Interviewer: The target is an SDR family NAD(P)-dependent oxidoreductase from Mycobacterium.

Target sequence: MSLIAPALPQTPARPADQPKLFLVMDAGSDAGYFAARALLAAGYSVAVSGRHVGQLSRVVHGYSASRVYAVAADSTDQAQVMKLIAAVEHRFGRAITSVIRGSSYNQTAI

Starting binder: SLMGLVKKLGKAVKAKNKIKATHIIEETMLYLKKNYGYSMDEFFDFGPSTDDRERIPRLLAQMPVVILDQGSDEHLYRKWKLLYGAVKRAN

Predicted complex (target, then binder):
Amino acid sequence: MSLIAPALPQTPARPADQPKLFLVMDAGSDAGYFAARALLAAGYSVAVSGRHVGQLSRVVHGYSASRVYAVAADSTDQAQVMKLIAAVEHRFGRAITSVIRGSSYNQTAI
Amino acid sequence: SLMGLVKKLGKAVKAKNKIKATHIIEETMLYLKKNYGYSMDEFFDFGPSTDDRERIPRLLAQMPVVILDQGSDEHLYRKWKLLYGAVKRAN
């Protein structure tokens, strides 16, 4: 007996239906790229930062500007990090819930 | 071997060692690229598939999402079980 959801609204198992906004800093690295792309593929909104905006283009490729935002920032400069956070939260209209630093996937509470 | 890496990953997941699990996930991704010819794009298409060859890289890449989204140890273990099953069926 196949019960089930109506024919039209077949939702894949567990889409990423969460309001979370991730900021991946130092996303020019392969590990940061991998983390950011995995989060985007899971359905989250993601901001990415790194020293060189050219290295961020492979992260944003193929996603709408409503899902991804890339900003150049030097993560060792506290003033740039504060401006980055403000710009990201302004651009998406909501708070960043998780900041991921560097290639080690370290999370930092904001 | 691929199954050896997946079993090693399972040990780290069962031990609740997320740092080690992340390292083994990266090692397994590199192994898949080198020995099975997967491209990076094949890891990041999370659409549904019944083809285990397509599912393996996608399942592997979903595990760090569970870690980064502070998912439960049980959720991470269930994702690992799906990966293990896909690898077992493909071999």

All structures and binding effects discussed here are computed, not measured.

What does the first edit, T22F, do?

Designer: The mutant is predicted to bind better. In the binder's second helix, Thr22 rests against the target's Tyr105. Phe22 keeps that contact, probably offering the ring a broader nonpolar partner, and binder Glu26 now meets target Ala31. This becomes the template, the best design so far, on which further edits are made.

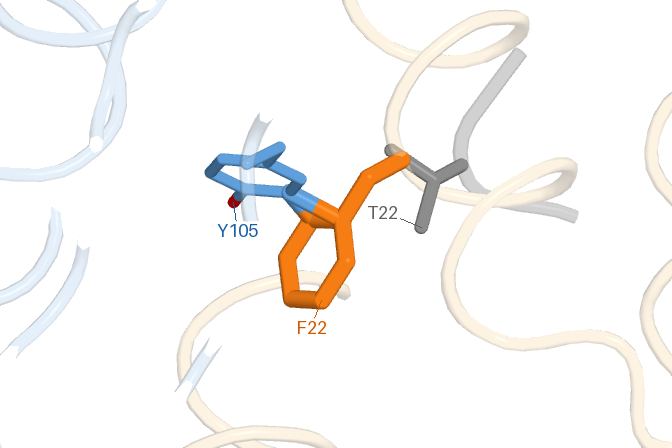
T22F beside target Tyr105, with the old side chain gray, the new one orange and the target blue. Dashes in these pictures mark polar contacts in a single prediction; the text counts only contacts that most of the models share.

Interviewer: What about M40D?

Designer: Predicted binding is sharply reduced. Met40, in a binder loop, lies against target Tyr33, whereas the mutant has no reliable placement. Burying a carboxylate against an aromatic surface is probably costly.

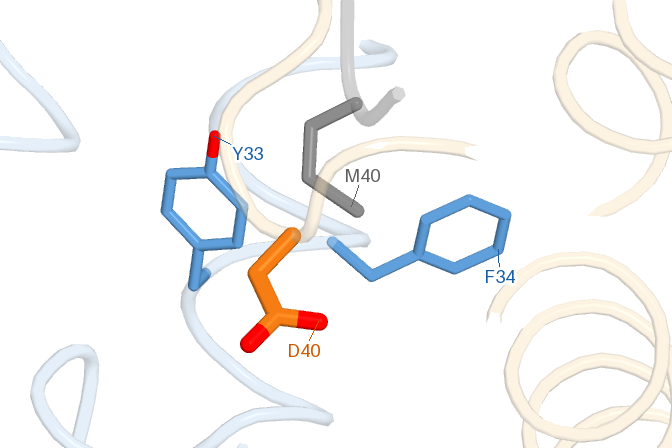
M40D laid onto the template's pose, near target Tyr33 and Phe34.

Interviewer: And H23Q, in the second helix?

Designer: Predicted binding is essentially unchanged, so the template stays. Binder His23 only grazes target Ser104, and glutamine finds no lasting partner, so little seems at stake.

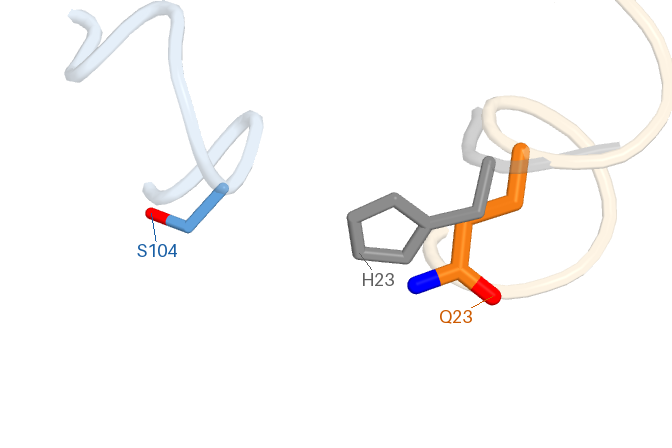
H23Q beside target Ser104.

Interviewer: How does E26I fare, a turn further along?

Designer: It is disfavored by the calculation. Glu26 touches target Ala31, while isoleucine reaches target Phe34, Ala35 and Tyr105 in a shifted pose. Binder His23 and Leu30 gain contacts, but binder Phe22, Phe46 and Val65 part from target Tyr105, Ala42 and Ala38, respectively. The new packing seems not to repay those losses.

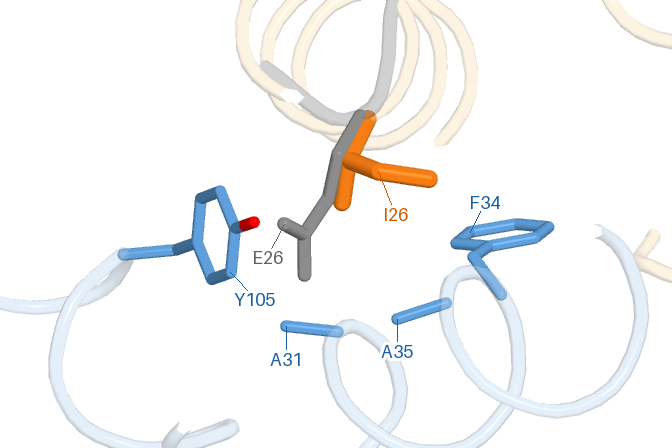
E26I in the mutant's pose, with target Ala31, Phe34, Ala35 and Tyr105.

Interviewer: What happens with I24T?

Designer: It is predicted to bind far worse. Ile24 has no stable contact with the target, yet the mutant yields no convincing complex. The contacts don't explain this; isoleucine may support the binder's own fold.

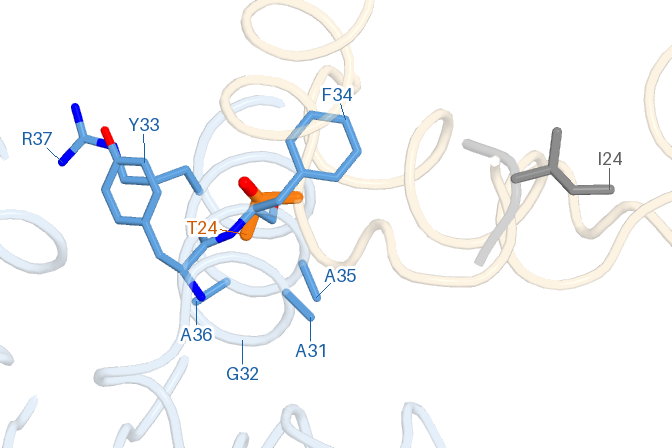
I24T on the template's pose, with target residues Ala31 through Arg37.

Interviewer: And A61K with P64L, in the third helix?

Designer: The pair is strongly disfavored by the calculation. Binder Ala61 skims target Phe34 and Ala38, and Pro64 sits against Phe34, but the mutant cannot be placed with confidence. Lysine may suit this nonpolar patch poorly, though the pair doesn't separate the edits.

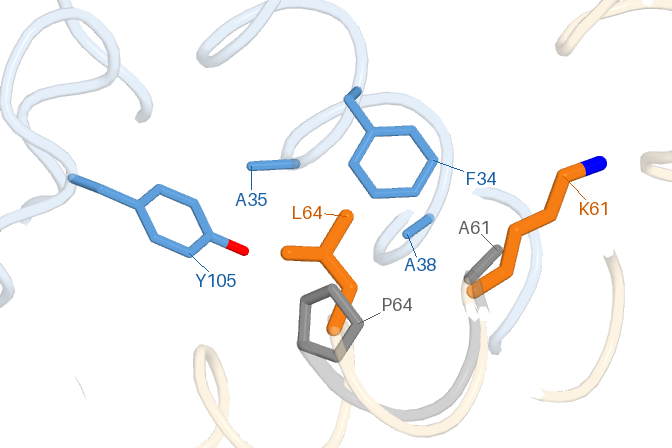
A61K and P64L on the template's pose, near target Phe34, Ala35, Ala38 and Tyr105.

Interviewer: What about A61Y with V65W?

Designer: Predicted binding is greatly reduced, with no dependable pose. Binder Val65 nestles among target Ala38, Leu39 and Ala42. Alanines let helices approach closely, so either large ring could wedge them apart.

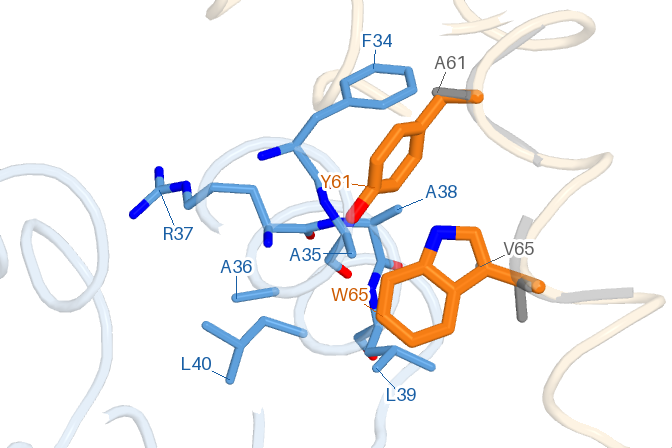
A61Y and V65W on the template's pose, along target Phe34 through Leu40.

Interviewer: And F44V with V65W?

Designer: This mutant is also predicted to bind far worse, and its position is uncertain. The binder's loop residue Phe44 normally covers target Phe34, Arg37 and Ala38. Valine could leave a gap there, while tryptophan could crowd the helix contact.

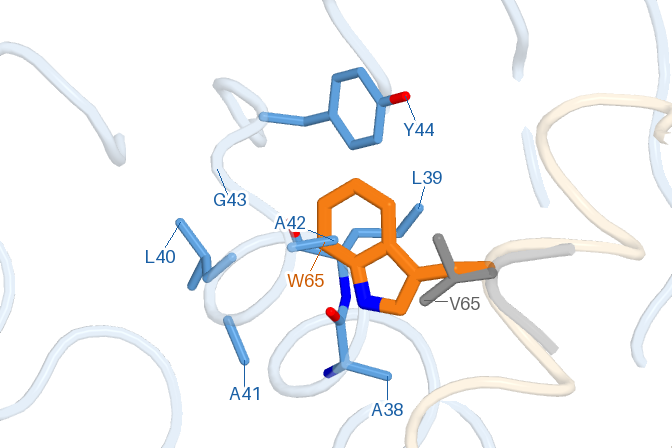
V65W on the template's pose, near target Ala38 through Tyr44.

Interviewer: What comes of E26Y with F46M?

Designer: Predicted binding is about the same, so neither edit is kept. Binder position 26 moves from target Ala31 to Asp30 and Phe34, while loop position 46 lets go of target Ala41 and Ala42. Binder Phe22 and Phe44 extend their packing, and Met40 leaves target Tyr33. Gains and losses may cancel.

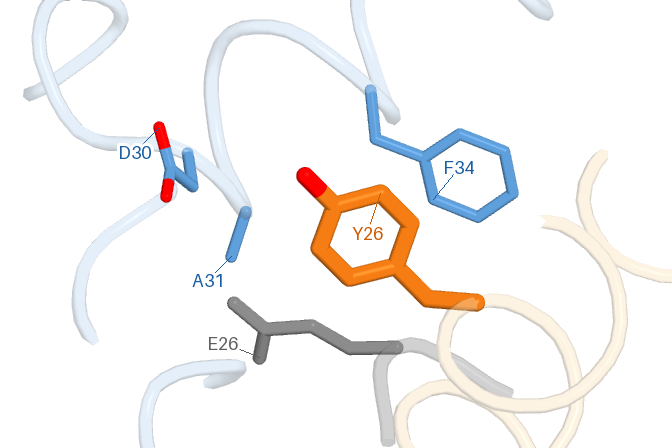
E26Y with target Asp30, Ala31 and Phe34.

Interviewer: How about F44D with V65T?

Designer: The calculation heavily disfavors it and settles on no clear pose. Binder Phe44 and Val65 both cover target Ala38 and its neighbors. Each edit puts polar atoms on that largely nonpolar surface, so either could be responsible.

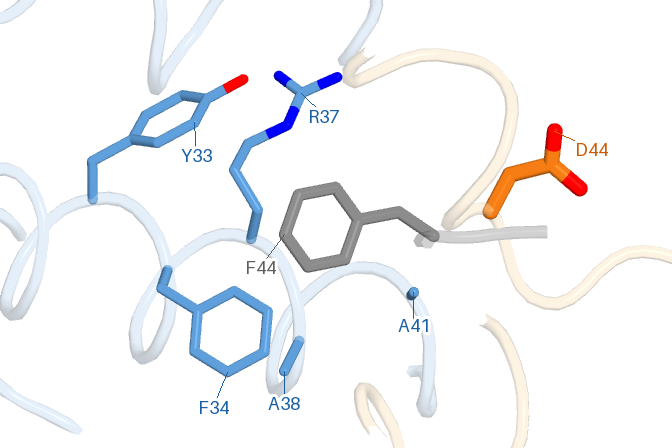
F44D on the template's pose, near target Phe34, Arg37 and Ala38.

Interviewer: What does H75E do, in the fourth helix?

Designer: Predicted binding is greatly improved, and this becomes the template. Neither histidine nor glutamate holds a contact with the target. Elsewhere, binder Glu26 leaves target Ala31 and nears the like-charged Asp30, while binder Met40 loses target Tyr33. None of that explains the gain, which might involve overall charge or the binder's fold.

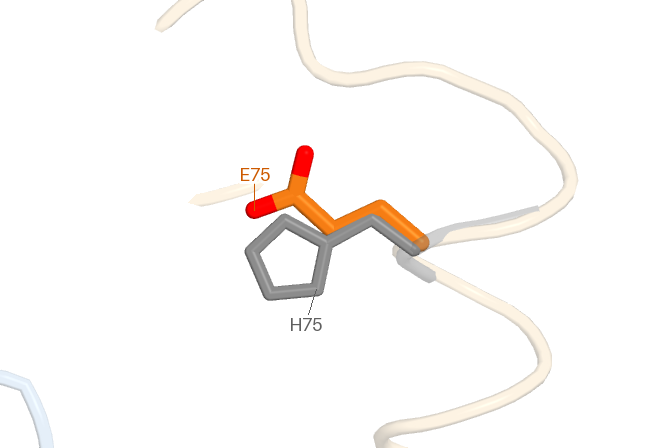
H75E in the mutant's pose, with no target residue close enough to draw.

Interviewer: And V65I?

Designer: It is predicted to bind much worse. Val65 fits against target Ala38 and Ala42, and with isoleucine the pose becomes unreliable. The side chain is only one carbon larger, which suggests very little spare room.

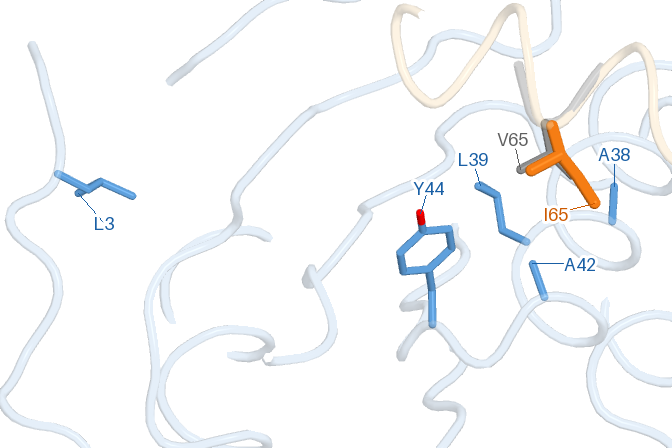
V65I with target Ala38, Leu39, Ala42 and Tyr44.

Interviewer: What about H23N with A61K?

Designer: Predicted binding is severely reduced. In this template, binder His23 hydrogen-bonds to the backbone of target Tyr105 and Asn106 and also engages Gln107. The mutant sits differently, with Asn23 on target Phe34 and Lys61 hydrogen-bonding to target Ala42 and Tyr44. Those new bonds apparently cannot replace the original fit.

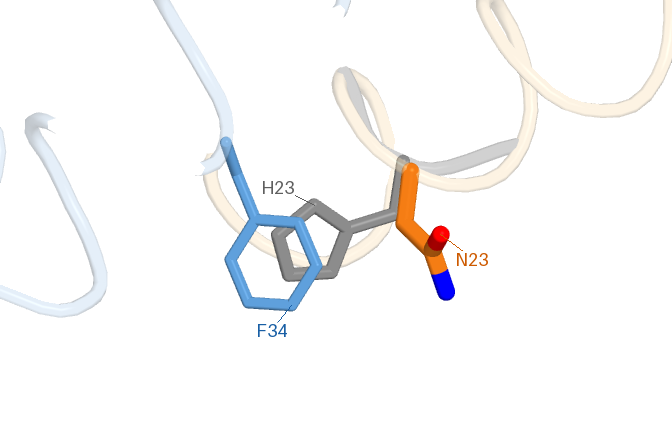
H23N in the mutant's pose, beside target Phe34.

Interviewer: How does F44L fare?

Designer: It is strongly disfavored by the calculation. The binder adopts another pose, and position 44 trades target Phe34, Arg37 and Ala38 for Pro19, Ala42, Gly43 and Tyr44. Being hydrophobic seems insufficient here; the flat ring probably matters.

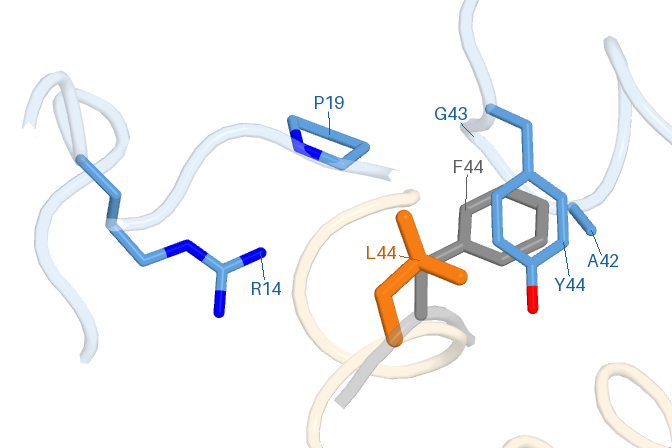
F44L in the mutant's pose, with target Pro19, Ala42, Gly43 and Tyr44.

Interviewer: And E26M with A61T?

Designer: The pair is predicted to bind worse. Met26 removes the charge near target Asp30 and lies against Asp30, Ala31 and Phe34, while Thr61, like alanine, only brushes target Ala38. Binder Pro64 gains packing there, but Phe46 loses target Ala41 and Ala42, and binder Asp69 no longer leans on target Tyr44. Those losses may outweigh the local gains.

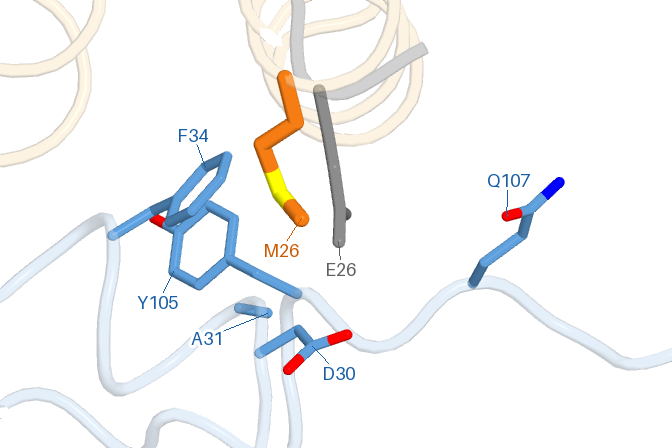
E26M with target Asp30, Ala31, Phe34, Tyr105 and Gln107.

Interviewer: What happens with M40L?

Designer: Predicted binding is greatly reduced. Met40 touches target Phe34 in this template, whereas leucine touches Tyr33. Methionine's flexible, unbranched chain may fit better, though so small a contact change hardly explains so large an effect.

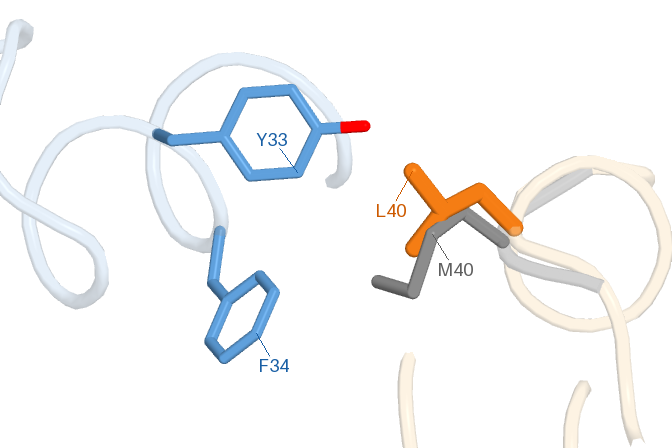
M40L beside target Tyr33 and Phe34.

Interviewer: And F46D?

Designer: This mutant is predicted to bind far worse. Aspartate gives up Phe46's contacts with target Ala41 and Ala42, although binder Ile67 gains target Tyr105 and binder Glu26 moves away from target Asp30. Methionine loses the same packing without a net penalty when paired with E26Y, so either Tyr26 compensates there or the charge adds a cost here.

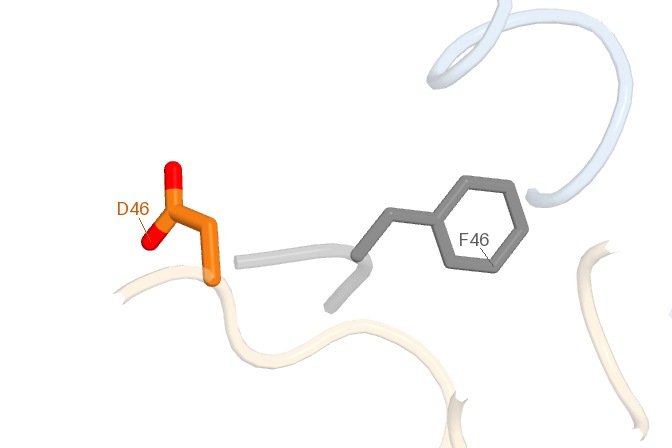
F46D in the mutant's pose, with no target residue near enough to show.

Interviewer: What about H23N with P64L?

Designer: The calculation favors this pair, and it becomes the template. Asn23 loses histidine's hydrogen bonds but still touches target Gln107. Where Pro64 merely grazes target Ala38, Leu64 covers both Phe34 and Ala38, and binder Leu30 also reaches Phe34. Leucine plausibly adds nonpolar packing and steadies the helix, but neither edit is isolated. Each fares badly alongside A61K, which casts suspicion on the lysine.

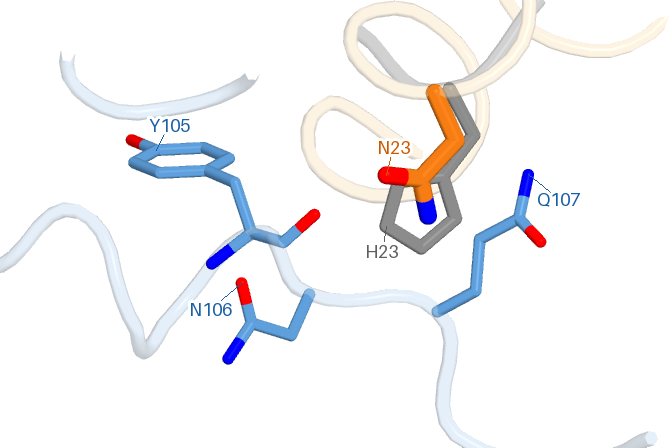
H23N with target Tyr105, Asn106 and Gln107.

Interviewer: And F22Y with D41N?

Designer: Predicted binding is reduced. Binder Phe22 contacts target Ala31, Ala35 and Tyr105, but tyrosine retains only Tyr105, perhaps because its hydroxyl suits the alanines poorly. In the loop, Asn41 drops Asp41's faint contact with target Arg37 and any charge attraction. Binder Leu64 also leaves target Ala38, and binder Asp69 leaves the target's own Phe22. Either edit could be responsible.

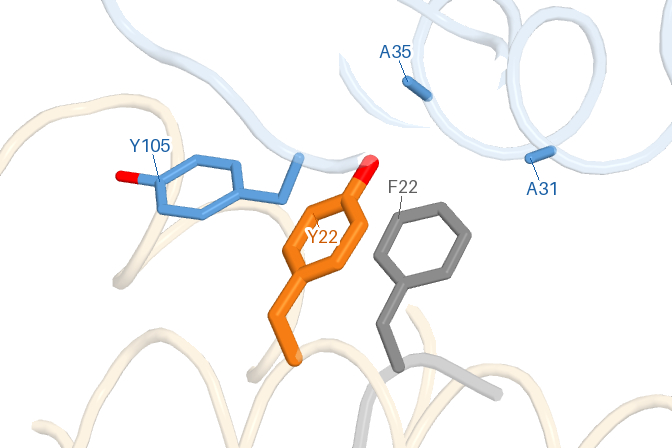
F22Y with target Ala31, Ala35 and Tyr105.

Interviewer: Which design comes out best overall?

Designer: The one carrying T22F, H23N, P64L and H75E. It is predicted to bind far better than the start, with a confidently modelled interface.

Final binder: SLMGLVKKLGKAVKAKNKIKAFNIIEETMLYLKKNYGYSMDEFFDFGPSTDDRERIPRLLAQMLVVILDQGSDEELYRKWKLLYGAVKRAN

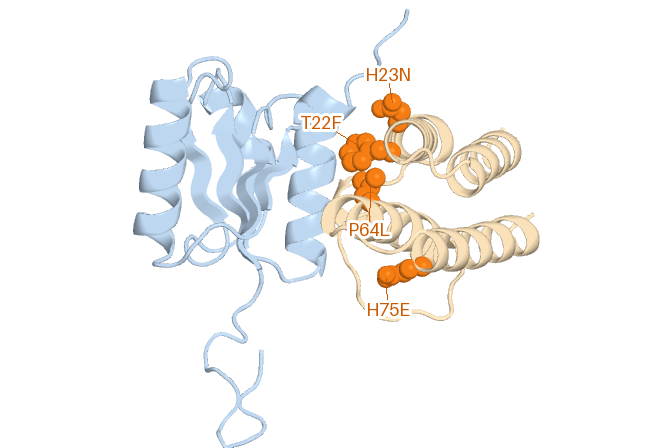
The final complex, with the target pale blue, the binder pale orange and side chains that differ from the start as orange spheres.

Interviewer: So what does this target want from a binder?

Designer: The predictions favor closely fitted nonpolar cover for the target helix from Ala31 to Ala42. On the binder, that means phenylalanine at 22, 44 and probably 46, methionine at 40, compact valine at 65 and probably leucine at 64. Binder Leu68 reaches target Leu39, Ile100 and Tyr105, while binder Asp69 forms a salt bridge with target Lys20 and a hydrogen bond with Tyr44, though neither position is varied. Away from the interface, the predictions favor Ile24 and Glu75 in the binder.

They disfavor aspartate in place of the loop's hydrophobic residues, extra bulk at 65 and probably 61, and new packing at 26 that comes with losses across the interface. Even conservative swaps at 40, 44 and 65 are predicted to cost heavily, so shape appears to matter as much as hydrophobicity.